# Tuning a nanobody against a plasmid stabilization protein

The target is a plasmid stabilization protein from Candidatus Pacearchaeota, or possibly one domain of it. Nothing here has been tested at the bench: the structures and all changes in binding are computed predictions.

Target sequence: MFQGKEVSVRLSEEADMVYQELNEIVGKEKLKGIDSSFHQTLLRSINRVRDLLKQNPFAGDQVSKRQIPPRYIQKFDVDNAWRIELADRWRLVYTITGNQIEIITFVMDIFDHRDYDKVFGYKH

Starting nanobody: QVQLVESGGGLVRTGGSLRLSCAASGSTFRGRIFKWYRQAPGLQREWIATIFPGGRTYYASSVEGRFTGSRENEETVYLYLNNLEPEDTAVYYCEVFILREARTYWGQGTQVTVSS

Predicted structure:
């Protein structure tokens, strides 16, 4: 609930694939008795950020409209983009939309800093 | 303006199969994400499957291997229910999310009853 509206977090197909792959890897790790790993840390940070965004959709850093990568505009027809840091320099990129009764945080990508830098451009 | 209609429910014996359908009409936007839920009497609504615009489908562990979701086109998805058990008795709901409309739509539900 944020400002009197319910908040939902929804994932694009691409973001959901990353999330599902992490869950599968962590599942296999736990079966092998591995209790700590990069994948487990990353998955926990994604879950923490999803909970955070349900409480405050504006918790991330807003990308200026001019700097929104064209891929998001072309694929999702969005007019805003936000980013928030995950564990191990991964990033979660989302857009905020909504209607009169709810706010929707739509997660467009979850990727590492190398992929993030490619998509957002590395200036200088 | 979007209308969501589920169909295909009914009474079936244990071990039987059903095909549910969900048709969403009234929007021209693409990128529709469909979800199937079910709700048994006195229980919370349970997510069971997600069908993405590209056709990839994900399932709750309780139904994986027995239920199969598929997408026919922009407007219509199916849920194939196989090896049904009495515990699968519920009202099955379809939900569609359309990002450009910033809206979620729900159908009226279709009753599935599995007898011993």
């Amino acid at each position: 609930m944020f400002q009197g509206k319910e908040v939902s977090v929804r994932l694009s197909e691409e973001a959901d694939m990353v999330y599902q792959e992490l869950n599968e890897i962590v599942g296999k790790e736990k079966l092998k008795g591995i209790d700590s790993s990069f994948h487990q840390t990353l998955l926990r940070s994604i879950n923490r950020v999803r909970d955070l965004l349900k409480q405050n959709p504006f918790a991330g850093d807003q990308v200026s409209k001019r700097q929104i990568p064209p891929r998001y505009i072309q694929k999702f027809d969005v007019d805003n983009a936000w980013r928030i840091e995950l564990a191990d320099r991964w990033r979660l990129v989302y857009t905020i939309t909504g209607n009169q009764i709810e706010i929707i945080t739509f997660v467009m990508d979850i990727f590492d800093h190398r992929d993030y830098d490619k998509v957002f451009g590395y200036k200088h | 303006q979007v209308q969501l209609v589920e169909s295909g429910g009914g009474l079936v014996r244990t071990g039987g199969s059903l095909r549910l359908s969900c048709a969403a009409s009234g929007s021209t936007f693409r990128g529709r994400i469909f979800k199937w839920y079910r709700q048994a009497p006195g229980l919370q609504r349970e997510w069971i499957a997600t069908i993405f615009p590209g056709g990839r489908t994900y399932y709750a562990s309780s139904v994986e291997g027995r239920f199969t979701g598929s997408r026919e086109n922009e407007e219509t998805v199916y849920l194939y229910l196989n090896n049904l058990e009495p515990e699968d008795t519920a009202v099955y709901y379809c939900e569609v999310f359309i990002l450009r409309e910033a809206r979620t739509y729900w159908g009226q539900g279709t009753q599935v009853t599995v007898s011993s």

Residues are numbered sequentially along each chain, without an antibody numbering scheme. Target residues are always identified as such; all others belong to the 116-residue nanobody.

In the starting design, CDR3 lies across the target's strands. F97 rests on target R10, I104 and F106, L99 meets target F76 and F106, and I33 from CDR1 also leans on target F106. A102 sits against target T97 and G98, with a backbone hydrogen bond to target N99. Target R10 forms a salt bridge with E95 and a hydrogen bond with T104, although the like charge of K35 is close by. R100 pairs with target D77.

CDR2 covers a helix and the residue leading into it: F52 lies over target S12, E13 and D16, R56 against target E13 and M17, and Y58 against target Q20.

Each mutant is compared with its parent, the best design so far.

## 1. L99->Y

With L99->Y, predicted affinity falls. The parent's leucine fits against target F76 and F106, whereas the mutant cannot be placed reliably on the target. Tyrosine may be too long, rigid or polar for this oily patch. Leucine stays.

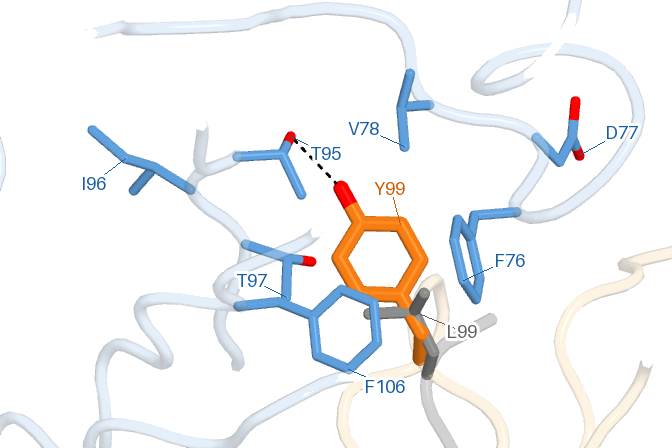
L99->Y near target F76 and F106, with the old side chain in gray, the new one in orange and target residues in blue. These views use one predicted model apiece and draw its polar contacts as dashes; only those that persist from model to model count as bonds in the text.

## 2. F52->L and A102->Y

Together, F52->L and A102->Y are predicted to be harmful. One removes the ring covering target S12, E13 and D16, and the other adds a ring where alanine meets target T97 and G98. The mutant's arrangement is uncertain and either change could be responsible, so the parent stands.

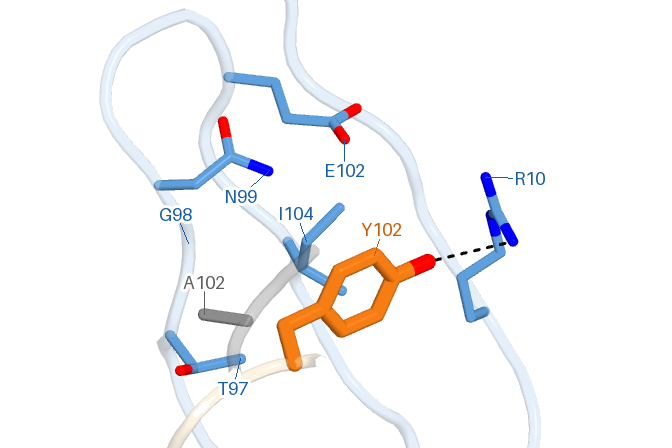
A102->Y beside target T97, G98 and N99.

## 3. A102->Y and R103->H

Combining A102->Y with R103->H makes predicted affinity fall. In the parent, R103 only grazes target N99 and I104, while A102 is closely seated. That casts suspicion on the tyrosine, but without a trustworthy complex or a single mutation, histidine cannot be cleared. Neither is kept.

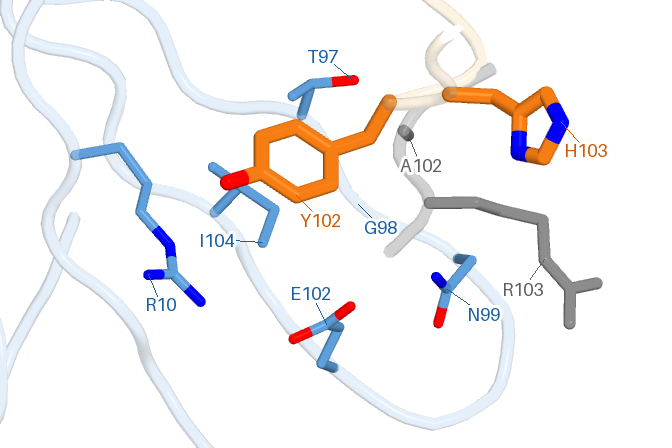
A102->Y and R103->H with target T97, G98, N99 and I104.

## 4. A102->L

On its own, A102->L is predicted to be harmful. Alanine's backbone hydrogen bond to target N99 holds the loop close to the surface, probably leaving little room for a projecting side chain. Crowding is only an inference, since the new contacts are unresolved. Alanine remains.

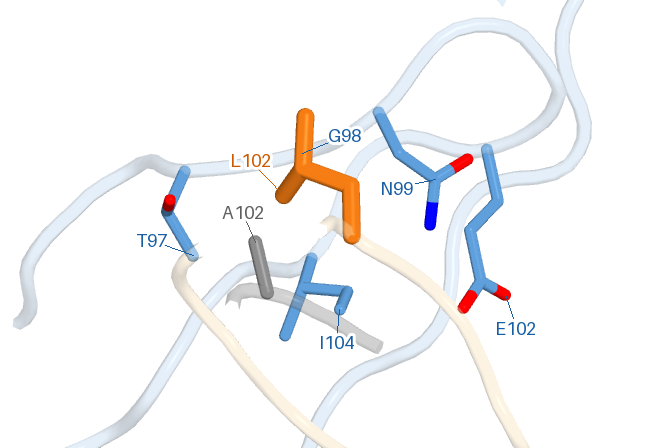
A102->L overlaid on the parent's pose, near target T97, G98 and N99.

## 5. F97->Y and R100->H

The mutant carrying F97->Y and R100->H sees its predicted affinity fall. Its binding geometry is unclear, but each change has a plausible cost. Tyrosine brings a hydroxyl toward the hydrophobic target residues I104 and F106, and the shorter, mostly neutral histidine is unlikely to sustain the salt bridge to target D77. Both are dropped.

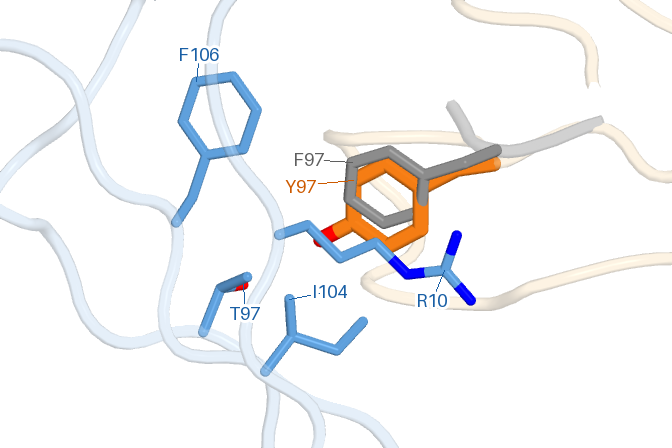
F97->Y overlaid on the parent's pose, among target R10, I104 and F106.

## 6. T104->F

T104->F is predicted to be harmful and is set aside. Threonine hydrogen-bonds to target R10, and phenylalanine replaces its small polar side chain with a bulky ring. Rings can stack against arginine, but no dependable structure emerges to suggest that happens here.

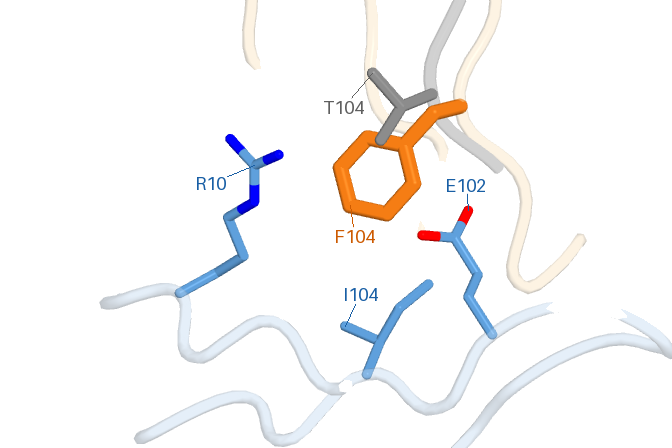
T104->F near target R10, E102 and I104.

## 7. P53->S and T104->S

When P53->S accompanies T104->S, predicted affinity falls. P53 merely brushes target E13, though its rigidity may shape CDR2, and T104 bonds to target R10. The mutant's placement is too uncertain to show which change matters. The parent is unchanged.

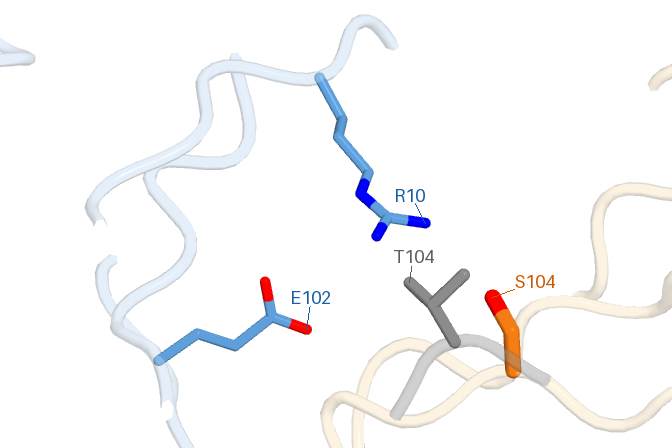
T104->S beside target R10 and E102.

## 8. Y58->A and L99->N

The pair Y58->A and L99->N is predicted to be harmful. Alanine removes the ring that meets target Q20, and asparagine offers a polar amide to target F76 and F106. Both could cost nonpolar contact, although no reliable complex confirms it. Neither carries forward.

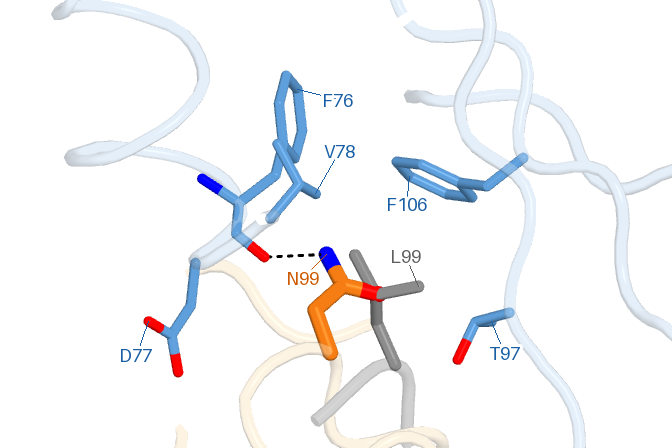
L99->N near target F76, V78 and F106.

## 9. Y58->D

Y58->D makes predicted affinity fall, so tyrosine stays. A broad ring against target Q20 gives way to a short acid whose contacts cannot be assigned. The helix already carries target E13 and D16, so charge repulsion may add to the loss of surface.

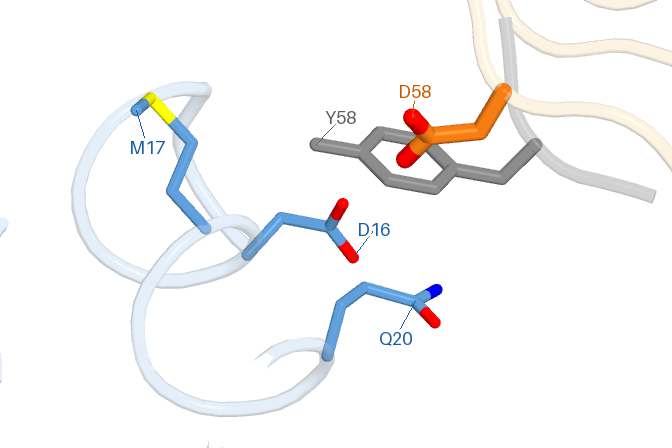
Y58->D with target D16, M17 and Q20.

## 10. A102->V

A102->V is predicted to be harmful, and the mutant finds no convincing fit. Valine is only modestly larger than alanine, but it branches right beside the backbone. Together with the leucine result, this suggests that the surface at target T97 and G98 has little tolerance for outward bulk. Alanine is retained.

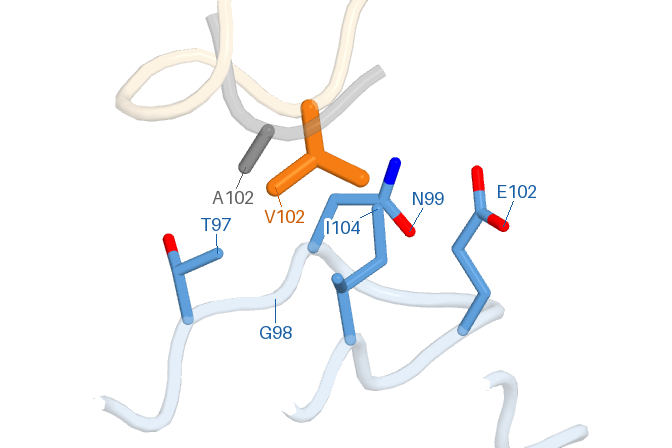
A102->V beside target T97, G98 and N99.

## 11. F52->K and R56->Y

With F52->K and R56->Y, predicted affinity falls. Lysine might seem suited to target E13 and D16, but it sacrifices the ring lying over them, while tyrosine removes a positive charge beside target E13. The new contacts are uncertain and the effects cannot be separated. Both are discarded.

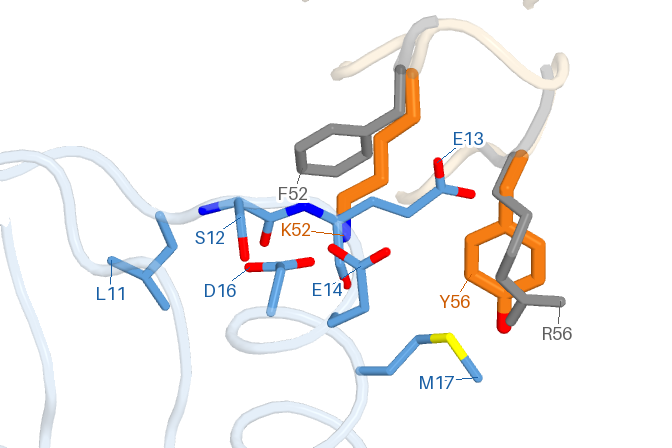
F52->K and R56->Y overlaid on the parent's pose, along target S12, E13, D16 and M17.

## 12. L99->A

Trimming the side chain with L99->A is predicted to be harmful. The mutant has no well-defined placement, but a methyl group probably cannot span target F76 and F106. Since tyrosine also fares poorly, the site seems to favor a medium-sized hydrophobic residue. The parent keeps its leucine.

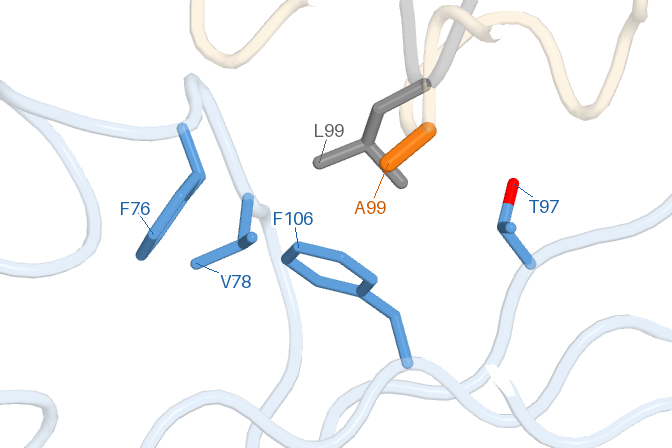
L99->A near target F76 and F106.

## 13. T104->S

With T104->S alone, predicted affinity falls. Serine keeps a hydroxyl that could in principle bond to target R10, and the unresolved contacts offer no explanation. Threonine's methyl may orient that hydroxyl or add some packing of its own. Threonine stays.

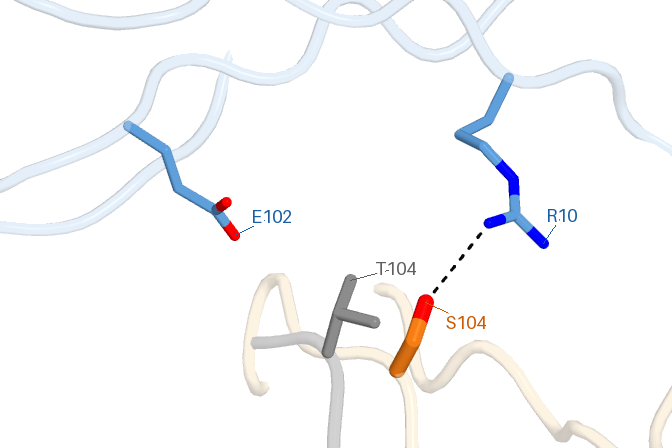
T104->S with target R10 and E102.

## 14. G54->S

G54->S makes predicted affinity rise. Glycine hardly reaches target E13, whereas serine hydrogen-bonds to it through both backbone and side chain. A small hydroxyl donor suits a carboxylate, and the gain apparently outweighs the loss of R56's packing against the same glutamate. This mutant becomes the parent.

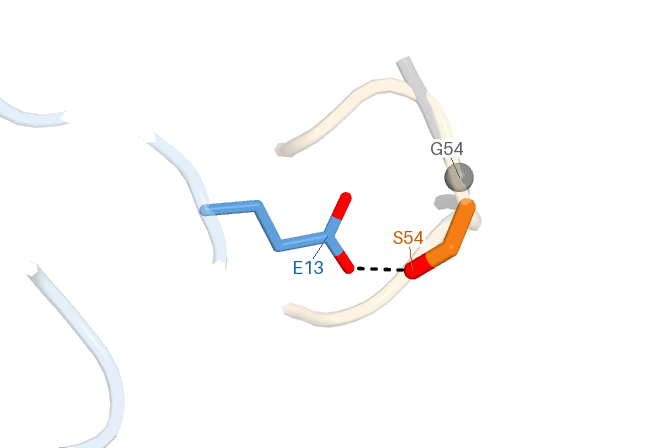
G54->S beside target E13.

## 15. Y58->L and R100->D

Against the new parent, Y58->L with R100->D is predicted to be very harmful. Aspartate puts a negative charge where arginine pairs with target D77, and leucine removes the ring at target Q20. Repulsion is a reasonable suspect, but the complex is poorly defined and neither mutation is isolated. Both are rejected.

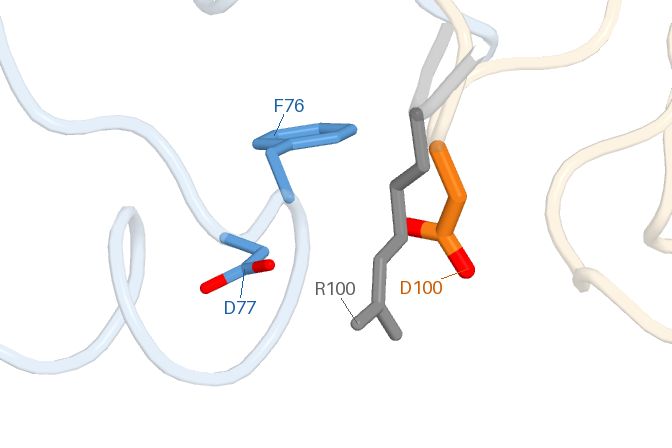
R100->D overlaid on the parent's pose, near target F76 and D77.

## 16. S54->Y and A102->Q

With S54->Y and A102->Q, predicted affinity falls sharply. Tyrosine probably cannot reproduce serine's close bonds to target E13, and glutamine brings a long side chain to the apparently tight site at target T97 and G98. No credible arrangement emerges to apportion the damage, and the parent stands.

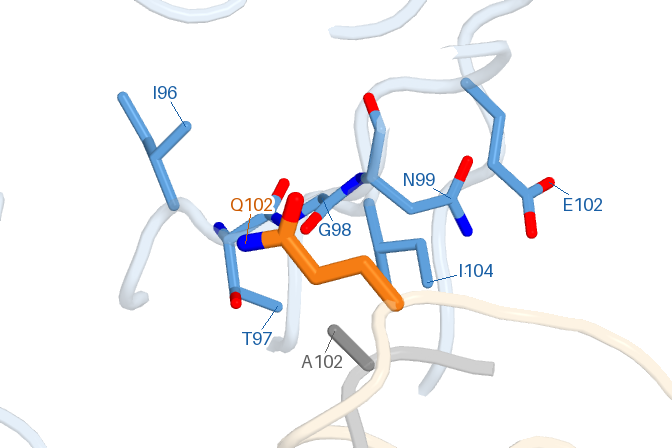
A102->Q overlaid on the parent's pose, near target T97, G98 and N99.

## 17. R100->K

R100->K is predicted to be harmless, with essentially no change. Lysine lies against target D77 and forms a salt bridge with it, just as arginine does, suggesting that either long, positive side chain will serve. With nothing gained, the parent retains arginine.

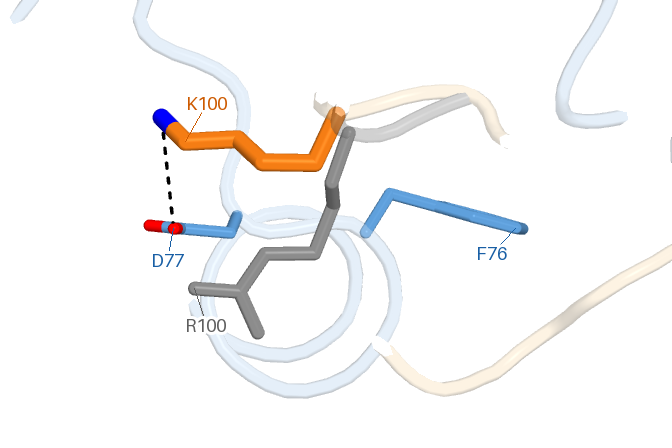
R100->K beside target F76 and D77.

## 18. Y58->F and A102->P

When Y58->F and A102->P come together, predicted affinity rises sharply. Where tyrosine rests on target Q20, phenylalanine spreads across target D16, M17 and Q20, perhaps settling closer without the hydroxyl. Proline preserves alanine's contacts with target T97 and G98 and the backbone bond to target N99. Its compact ring folds back onto the backbone, so it may stiffen CDR3 without crowding the surface.

Elsewhere, R56 regains its contact with target E13, and T104 adds a backbone hydrogen bond to target E102. S54 loses its backbone bond to target E13, and R100 no longer nestles against target D77. Neither mutation can be credited alone, and both pass into the new parent.

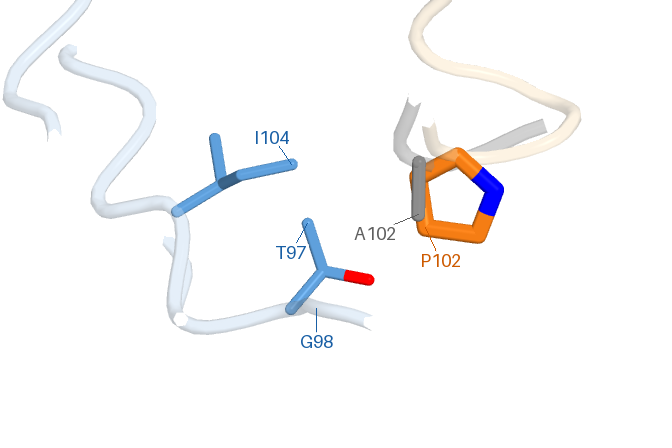
A102->P with target T97, G98 and I104.

## 19. F52->Y

F52->Y is predicted to be helpful. The ring still covers target S12, E13 and D16, and the residue now hydrogen-bonds to target D16 and the backbone of target L11. The added hydroxyl appears to find polar partners at no cost to the existing fit. The mutation is kept.

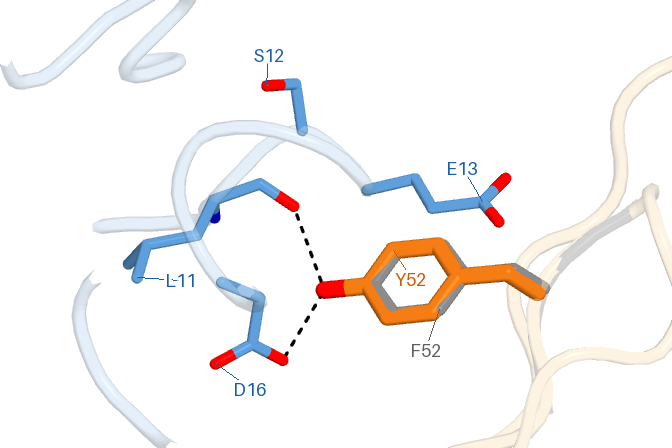
F52->Y among target L11, S12, E13 and D16.

## The final design

The best design carries F52->Y, G54->S, Y58->F and A102->P. Its predicted affinity is far above that of the starting nanobody, and its interface is modelled with confidence.

Final sequence: QVQLVESGGGLVRTGGSLRLSCAASGSTFRGRIFKWYRQAPGLQREWIATIYPSGRTFYASSVEGRFTGSRENEETVYLYLNNLEPEDTAVYYCEVFILREPRTYWGQGTQVTVSS

In this complex, R56 forms a salt bridge with target E13, P102 also reaches target I104, and R100 hydrogen-bonds to the backbone of target K75 instead of pairing with target D77.

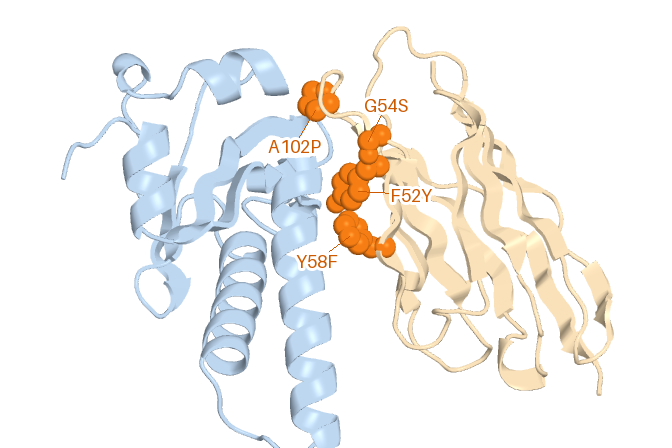
The whole final complex, with the target in pale blue, the nanobody in pale orange and the side chains that differ from the start as orange spheres.

## What this target wants from a binder

Along the target's acidic helix, the predictions favor aromatic coverage with well-placed hydrogen bond donors. That means tyrosine at binder position 52 for target L11 and D16, serine at 54 and arginine at 56 for target E13, and phenylalanine at 58 across target D16, M17 and Q20.

Across the strands, they favor a hydrophobic center of F97 and a medium-sized L99 around target F106, with E95 and T104 engaging target R10. Binder position 102 does best with compact alanine or proline, keeping the backbone bond to target N99, and binder position 100 accepts arginine or lysine. The support for R56, E95 and F97 comes mainly from their contacts, since none is mutated alone, and the benefit of F58 and P102 is seen only as a pair.

The predictions argue against branched or projecting side chains at binder position 102, alanine or tyrosine at 99, an acid at 58, and serine or phenylalanine at 104. Paired mutations also caution, less directly, against losing the ring at 52, adding bulk at 54 or reversing the charge at 100. Overall, they favor small changes that preserve the fit, with hydroxyls placed where the target offers a partner.